The target is a translation elongation factor EFTu/EF1A C-terminal domain-containing protein from Bacteroidota.

Target sequence: METKQADFIATLTYRTKEQGGRKTAAVSGYRPQVKFDFDEMQTSGQQTFIDRKLVFPGDTVDAEIKIIAVEYFENKLTEGMEFKFMEGPTTIGTGKIKHILNERLKKASR

Starting nanobody, numbered sequentially along the chain: QVQLQESGGGLVQPGSSLRLSCAASGFTFGIHDMHWVRQAPGKGPEWVSSIESGGGYTNYATSVKGRFSISRDNPSKTLYLQMNSLRPEDSAVYYCAAQAPAFSGPFGGGIAYRGQGTQVTVSS

Co-folded model of the target and the binder:
Amino acid sequence: METKQADFIATLTYRTKEQGGRKTAAVSGYRPQVKFDFDEMQTSGQQTFIDRKLVFPGDTVDAEIKIIAVEYFENKLTEGMEFKFMEGPTTIGTGKIKHILNERLKKASR
Amino acid sequence: QVQLQESGGGLVQPGSSLRLSCAASGFTFGIHDMHWVRQAPGKGPEWVSSIESGGGYTNYATSVKGRFSISRDNPSKTLYLQMNSLRPEDSAVYYCAAQAPAFSGPFGGGIAYRGQGTQVTVSS
């Protein structure tokens, strides 16, 4: 039943079309790769938007994020941490972790 | 040929009602979640409402909850938006949009089709 709870909440900033982002709106369930600065490894990260179903290029939105490869990121995430989300080599936007919900991911304070 | 054709817009006074329709053709309408999006002059697009492919679940932007009602009729391939208690800030071009099925790309659902829009103008 791990699929019913998000791993963290993030504020996402979508690039505009002119900045090289998506050409059309993203819908909740969109799962680009997530890339953190501390690792070159990417994982699929499903976005479920809060208070809306569609996000347009250039928008900022809060979203629940569910990543696939949790075990590779155990004990590595902090609130306020930034990441990119990607379609292949193309950066679609950036995110900033607001709340970590999956405690397995939370970096220990000490 | 895929088509989404909106209709039912017009110029009305505040407090009026309008019913928008979106006629779909050229694709399997009943398997797509559908959305209404609006765009006022000089502003970015704004999500208004969504309805699940089977019609069982609806969702609304906070700005329109209690005033707007989305519905669909799958046999006639038509999406509707009932707009009550219209306000000047509802003035916009209204578009219907069909969500891509989950398997349309490696990264999941997005918008597959969008109509040309219908103008709604609410003014005294």

All structures and binding changes described here are computational predictions, not experimental observations.

The first variant, Gly108Glu, replaces a glycine in the binder's CDR3 that only grazes target Arg31. What the mutation does is reduce predicted binding, and the starting design remains the parent. The complex cannot be modelled reliably. A carboxylate might seem a natural partner for arginine, and the contacts do not explain the loss.

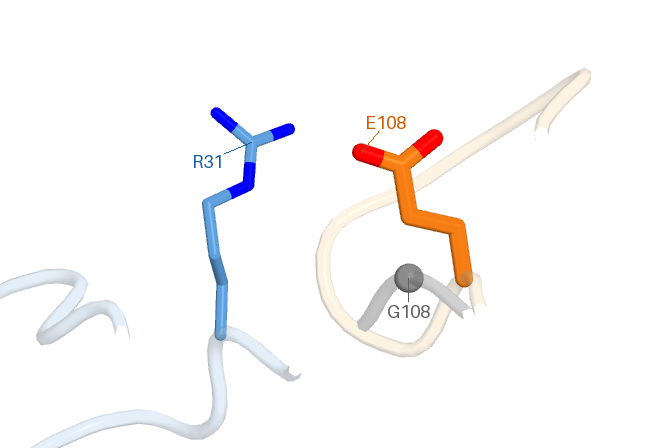
Gly108Glu beside target Arg31, with the old residue in gray, the new one in orange and the target in blue. Only one of the repeated predictions is pictured each time, with dashes for its possible hydrogen bonds; the discussion ignores those that don't recur across predictions.

Gln99Met alters a CDR3 residue that rests against target Val27. Once it is introduced, the predicted interaction weakens sharply, and no dependable binding geometry emerges. Methionine is close to glutamine in size, so the loss of the polar amide may be responsible.

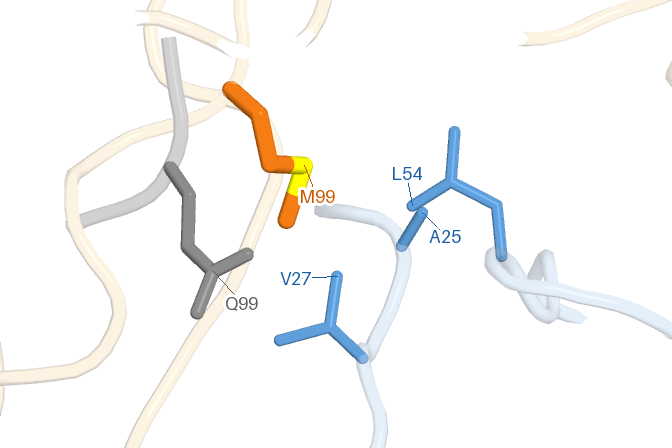
Gln99Met with target Ala25, Val27 and Leu54.

In CDR1, His35Val replaces a ring that lies against target Leu54. The variant is predicted to have much lower affinity, and its placement is uncertain. A short, branched valine probably cannot cover the surface that the imidazole does.

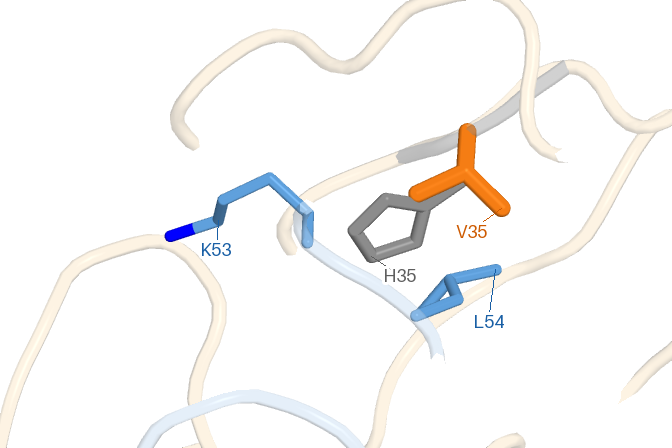
His35Val, overlaid on the parent's pose, with target Lys53 and Leu54.

Ile111Arg changes a CDR3 side chain that touches target Val27 and Leu54. This variant is expected to bind far less avidly than the parent. It has no convincing bound arrangement, plausibly because an aliphatic patch offers a charged group nothing in exchange for lost water.

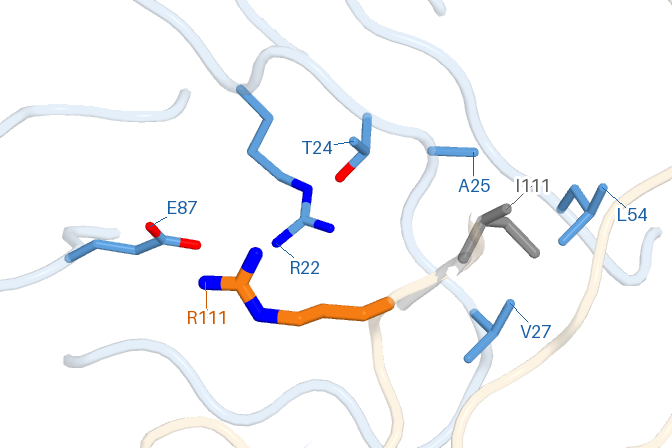
Ile111Arg with target Arg22, Val27, Leu54 and Glu87.

Ile111Trp puts an aromatic residue at the same contact with target Val27 and Leu54. Its effect is a large drop in predicted binding, again without a trustworthy structure. Hydrophobicity alone seems insufficient here, and the broad indole may not fit where isoleucine does.

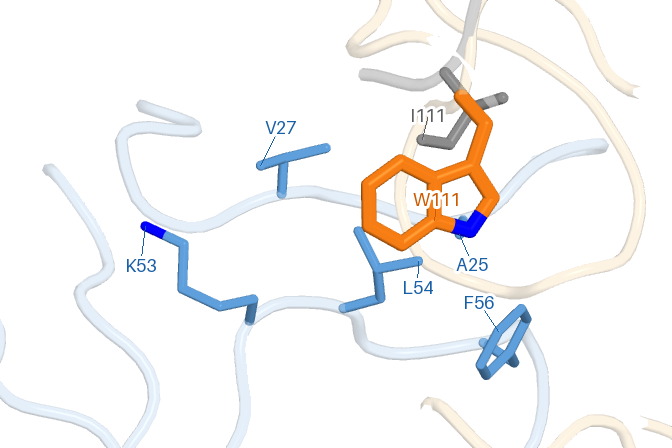
Ile111Trp, overlaid on the parent's pose, with target Val27, Leu54 and Phe56.

Phe107Arg replaces a CDR3 residue that leans on target Tyr30 and Glu87 and shares a main-chain hydrogen bond with target Arg31. With arginine in place, the modelled interaction weakens and the binder's position becomes uncertain. Any attraction to the glutamate apparently fails to make up for the ring.

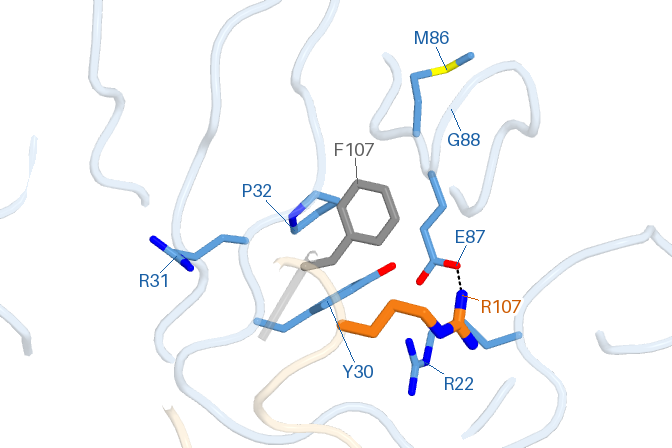
Phe107Arg with target Tyr30, Arg31 and Glu87.

Phe107Tyr adds a hydroxyl to that same ring beside target Tyr30 and Glu87. The variant is predicted to be affinity-enhancing and becomes the parent. Tyrosine keeps the earlier contacts, also presses against target Arg31, and forms a hydrogen bond to the backbone of target Gly88. The likely advantage is a polar anchor acquired without sacrificing aromatic packing.

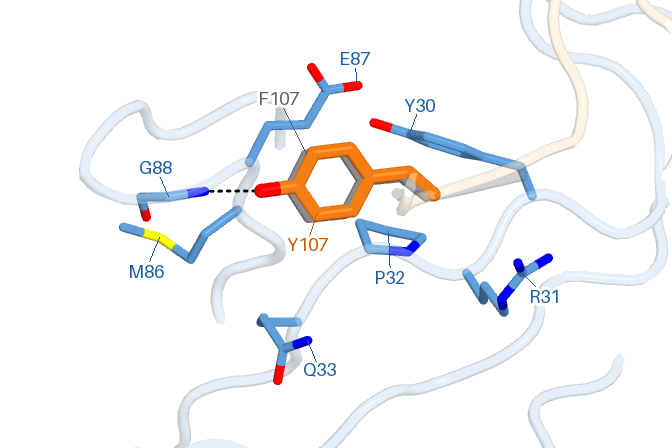
Phe107Tyr with target Tyr30, Arg31, Glu87 and Gly88.

Gln99Glu turns the amide next to target Val27 into a carboxylate. The variant is expected to bind about as well as the parent and is not carried forward. Binder Glu99 still meets Val27, suggesting that a polar side chain of glutamine's shape suffices. Elsewhere, binder Ile111 leaves target Val27, settles against Ala25 and uses its backbone to hydrogen-bond with Thr24 and Ala25. Binder Trp47 and Tyr107 lose their packing with target Arg52 and Arg31, respectively, so gains and losses may cancel.

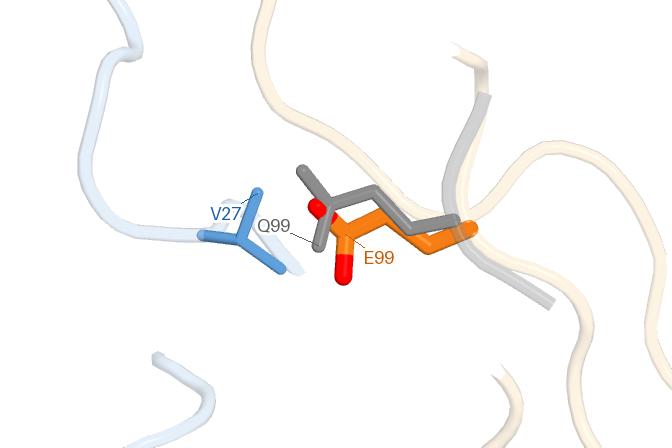
Gln99Glu with target Val27.

Gly108Trp places a large side chain where glycine only brushes target Tyr30 and Arg31. The mutation leaves predicted binding essentially as it was, and the parent stands. Tryptophan lies against target Gly29 and Arg31, so there appears to be room for bulk, though little reward for it.

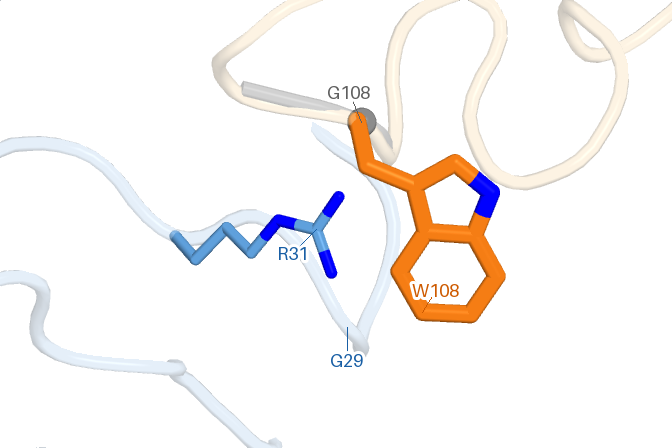
Gly108Trp with target Gly29 and Arg31.

Gly110Val changes another CDR3 glycine, this one in marginal contact with target Arg22, Ala25 and Val27. Once valine is introduced, the computed interaction strengthens, and the variant becomes the parent. Valine nestles against target Arg22 and Tyr30. Neighbouring binder Ile111 gains packing with target Ala25 and hydrogen bonds from its backbone to Thr24 and Ala25, although binder Trp47 and Tyr107 lose packing with target Arg52 and Arg31. The branched side chain may both fill a gap and steady the loop in a shape suited to backbone pairing.

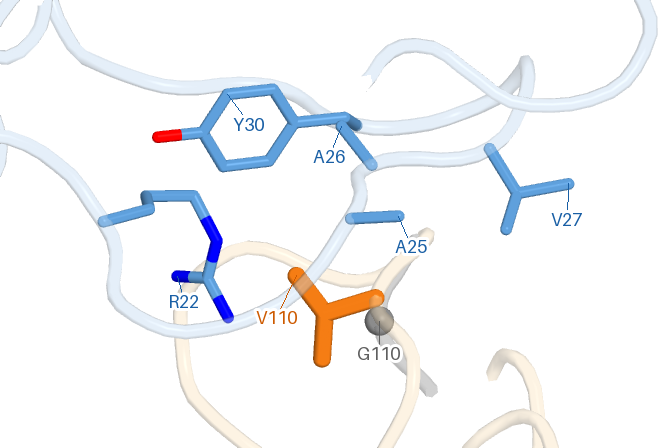
Gly110Val with target Arg22, Ala25, Val27 and Tyr30.

Tyr107Phe removes the hydroxyl from a residue that now touches target Tyr30 and Glu87 and hydrogen-bonds to the backbones of Arg31 and Gly88. The reversion is computed to be affinity-lowering, so tyrosine stays. Phenylalanine retains only the Glu87 contact, while the backbone of binder Gly105 picks up a hydrogen bond to target Arg31. This supports the idea that the hydroxyl helps seat the whole residue.

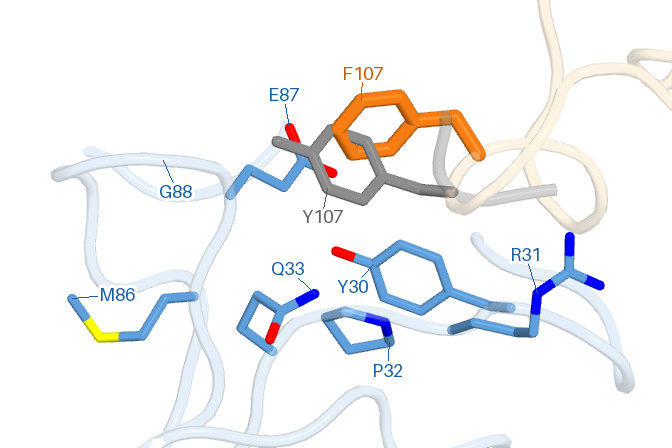
Tyr107Phe with target Tyr30, Arg31, Glu87 and Gly88.

Gly109Phe alters a CDR3 glycine whose backbone hydrogen-bonds to that of target Val27. The variant is expected to bind much less avidly than the parent. No reliable complex results, perhaps because a projecting phenyl ring cannot be accommodated where the two backbones approach so closely.

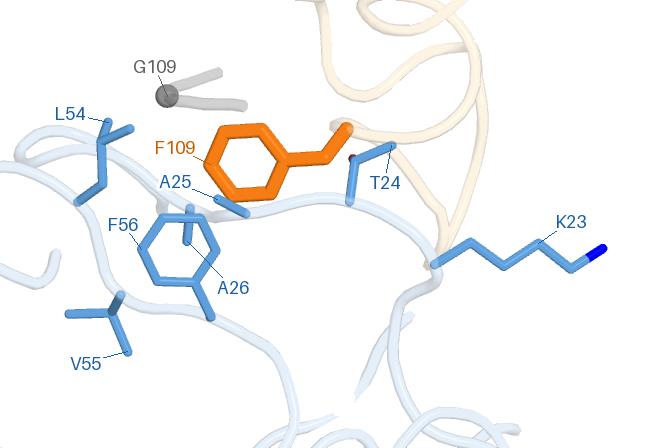
Gly109Phe, overlaid on the parent's pose, with target Thr24, Ala25, Leu54 and Phe56.

Ile111His replaces a residue that now contacts target Thr24, Ala25 and Val27, with its backbone hydrogen-bonded to the first two. What this does is reduce predicted binding severely, leaving the bound geometry in doubt. Taken with arginine and tryptophan, histidine suggests that the site needs a compact aliphatic side chain.

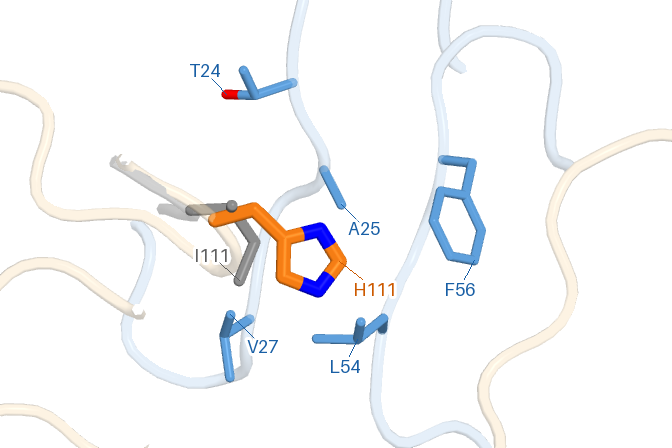
Ile111His, overlaid on the parent's pose, with target Thr24, Ala25, Val27 and Leu54.

Gly109Pro substitutes a cyclic residue for the glycine paired with the backbone of target Val27. With proline present, the predicted interaction strengthens, and this variant becomes the parent. The hydrogen bond survives, as it can when the binder supplies the carbonyl, since proline has no amide hydrogen. The ring fits against target Val27, Gly29 and Tyr30, and binder His35 gains contact with target Lys53. Unlike phenylalanine, proline holds its carbons close to the main chain, probably adding packing while stiffening the loop.

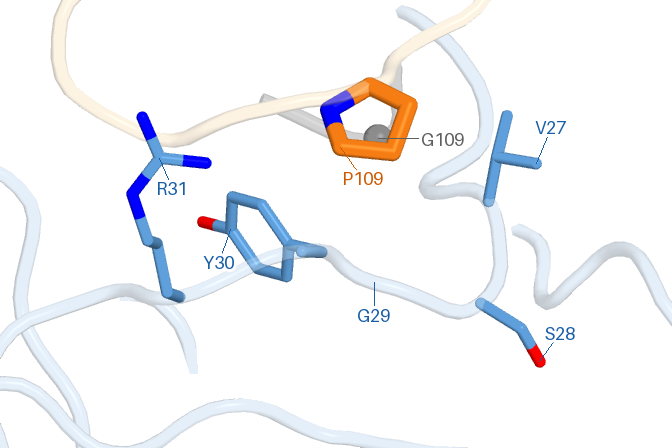
Gly109Pro with target Val27, Gly29 and Tyr30.

Gln99Met recurs in this remodelled loop, where glutamine still adjoins target Val27. The variant is predicted to be strongly affinity-lowering. Methionine maintains that contact, but binder Ile111 loses target Val27 and binder His35 loses target Lys53. A polar group at position 99 may help organize its neighbours, which would also fit the tolerance of glutamate.

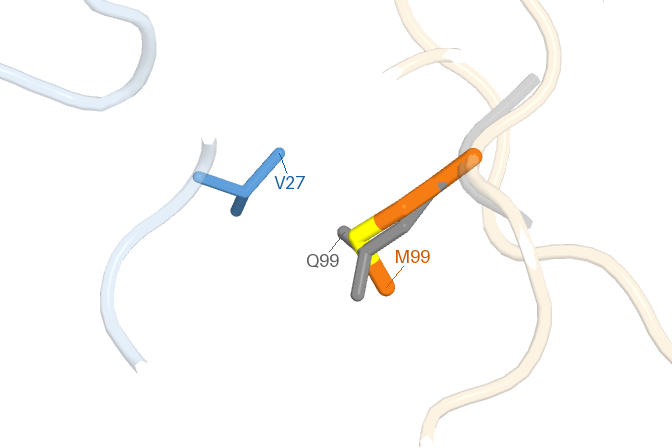
Gln99Met with target Val27.

Ala112Lys changes a CDR3 residue that has no persistent contact with the target. The variant is expected to bind more avidly than the parent and takes its place. Lysine likewise finds no steady partner, and binder His35 loses its contact with target Lys53. The contacts do not account for this gain.

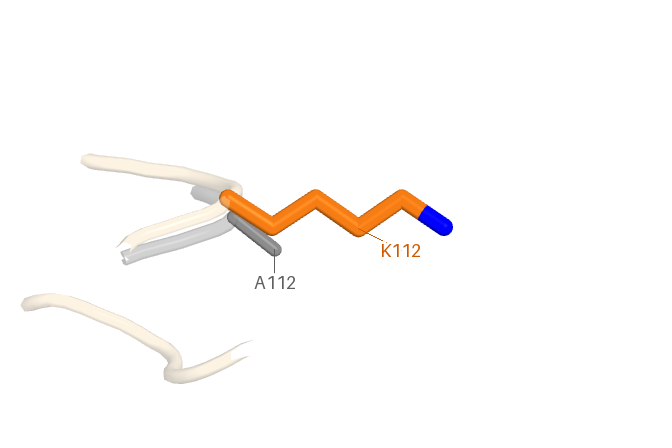
Ala112Lys, with no target residue near enough to be shown.

Ser53Asn alters a position in the binder's CDR2 that also lacks lasting contact with the target. Once it is introduced, the modelled interaction persists largely unaltered, and serine is retained. Asparagine does not engage the target either, which probably explains the indifference.

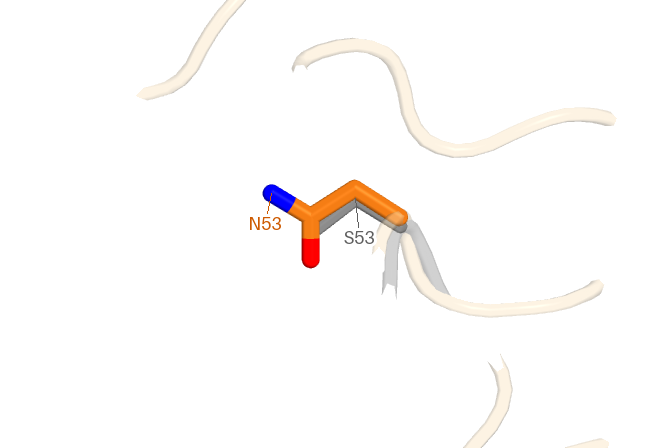
Ser53Asn, with no target residue near enough to be shown.

Tyr107Gln exchanges the ring lying on target Tyr30 and Glu87 for a flexible amide. The variant is predicted to have lower affinity. Glutamine preserves those contacts and the main-chain bond to target Arg31, but lacks the hydrogen bond to target Gly88. Polarity alone seems inadequate without tyrosine's reach and rigidity.

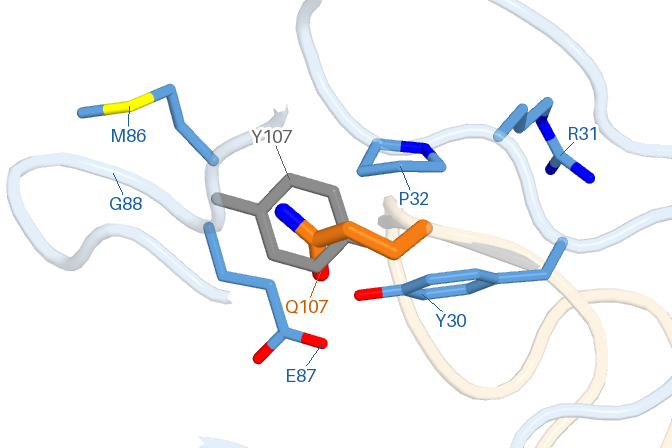
Tyr107Gln with target Tyr30, Arg31, Glu87 and Gly88.

Tyr107Arg puts a long, cationic side chain in place of the tyrosine that engages target Tyr30, Arg31, Glu87 and Gly88. This variant is expected to bind less avidly than the parent. Arginine keeps the backbone bond to Arg31 and touches Glu87, but loses Tyr30 and Gly88. Opposite charge again appears a poor substitute for a well-placed ring.

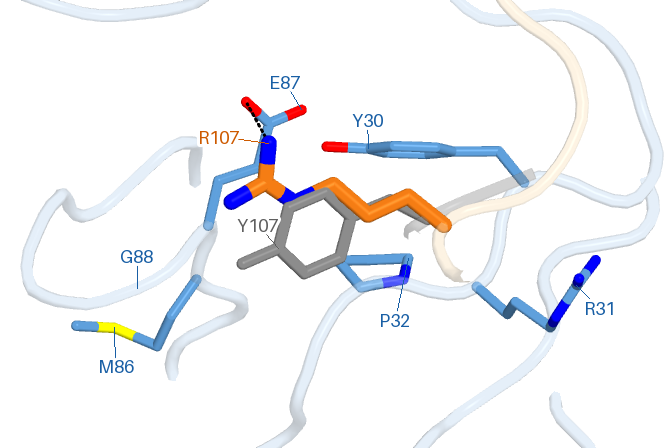
Tyr107Arg with target Tyr30, Arg31, Glu87 and Gly88.

The best design overall is Phe107Tyr + Gly109Pro + Gly110Val + Ala112Lys. It is predicted to bind far better than the starting nanobody, and its interface is modelled with confidence.

Final sequence: QVQLQESGGGLVQPGSSLRLSCAASGFTFGIHDMHWVRQAPGKGPEWVSSIESGGGYTNYATSVKGRFSISRDNPSKTLYLQMNSLRPEDSAVYYCAAQAPAFSGPYGPVIKYRGQGTQVTVSS

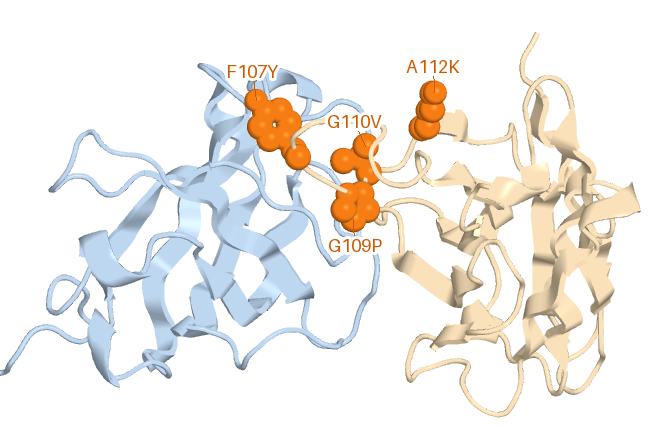
The final complex, with the target in pale blue, the binder in pale orange and the side chains that differ from the start as orange spheres.

Against this target, the predictions favor a CDR3 whose backbone hydrogen-bonds to the target loop running from Thr24 to Arg31, with closely fitting side chains alongside. Binder position 107 does best with tyrosine, which combines packing against target Tyr30 and Glu87 with a bond to Gly88. Binder positions 109 to 111 favor compact, nonpolar residues: proline against target Val27, Gly29 and Tyr30, valine against Arg22 and Tyr30, and isoleucine against Ala25, Val27 and Leu54.

Around this segment, the predictions favor glutamine or glutamate at binder position 99, histidine at 35 beside target Leu54, and, for unclear reasons, lysine at 112. The binder's framework completes the interface, with Val37 and Pro45 on target Phe56 and Trp47 on target Arg52, Lys53 and Leu54, although no variant tests these residues. The binder changes to avoid are aromatic or charged side chains at 111, phenylalanine at 109, methionine at 99, valine at 35, glutamate at 108, and loss of the hydroxyl-bearing ring at 107.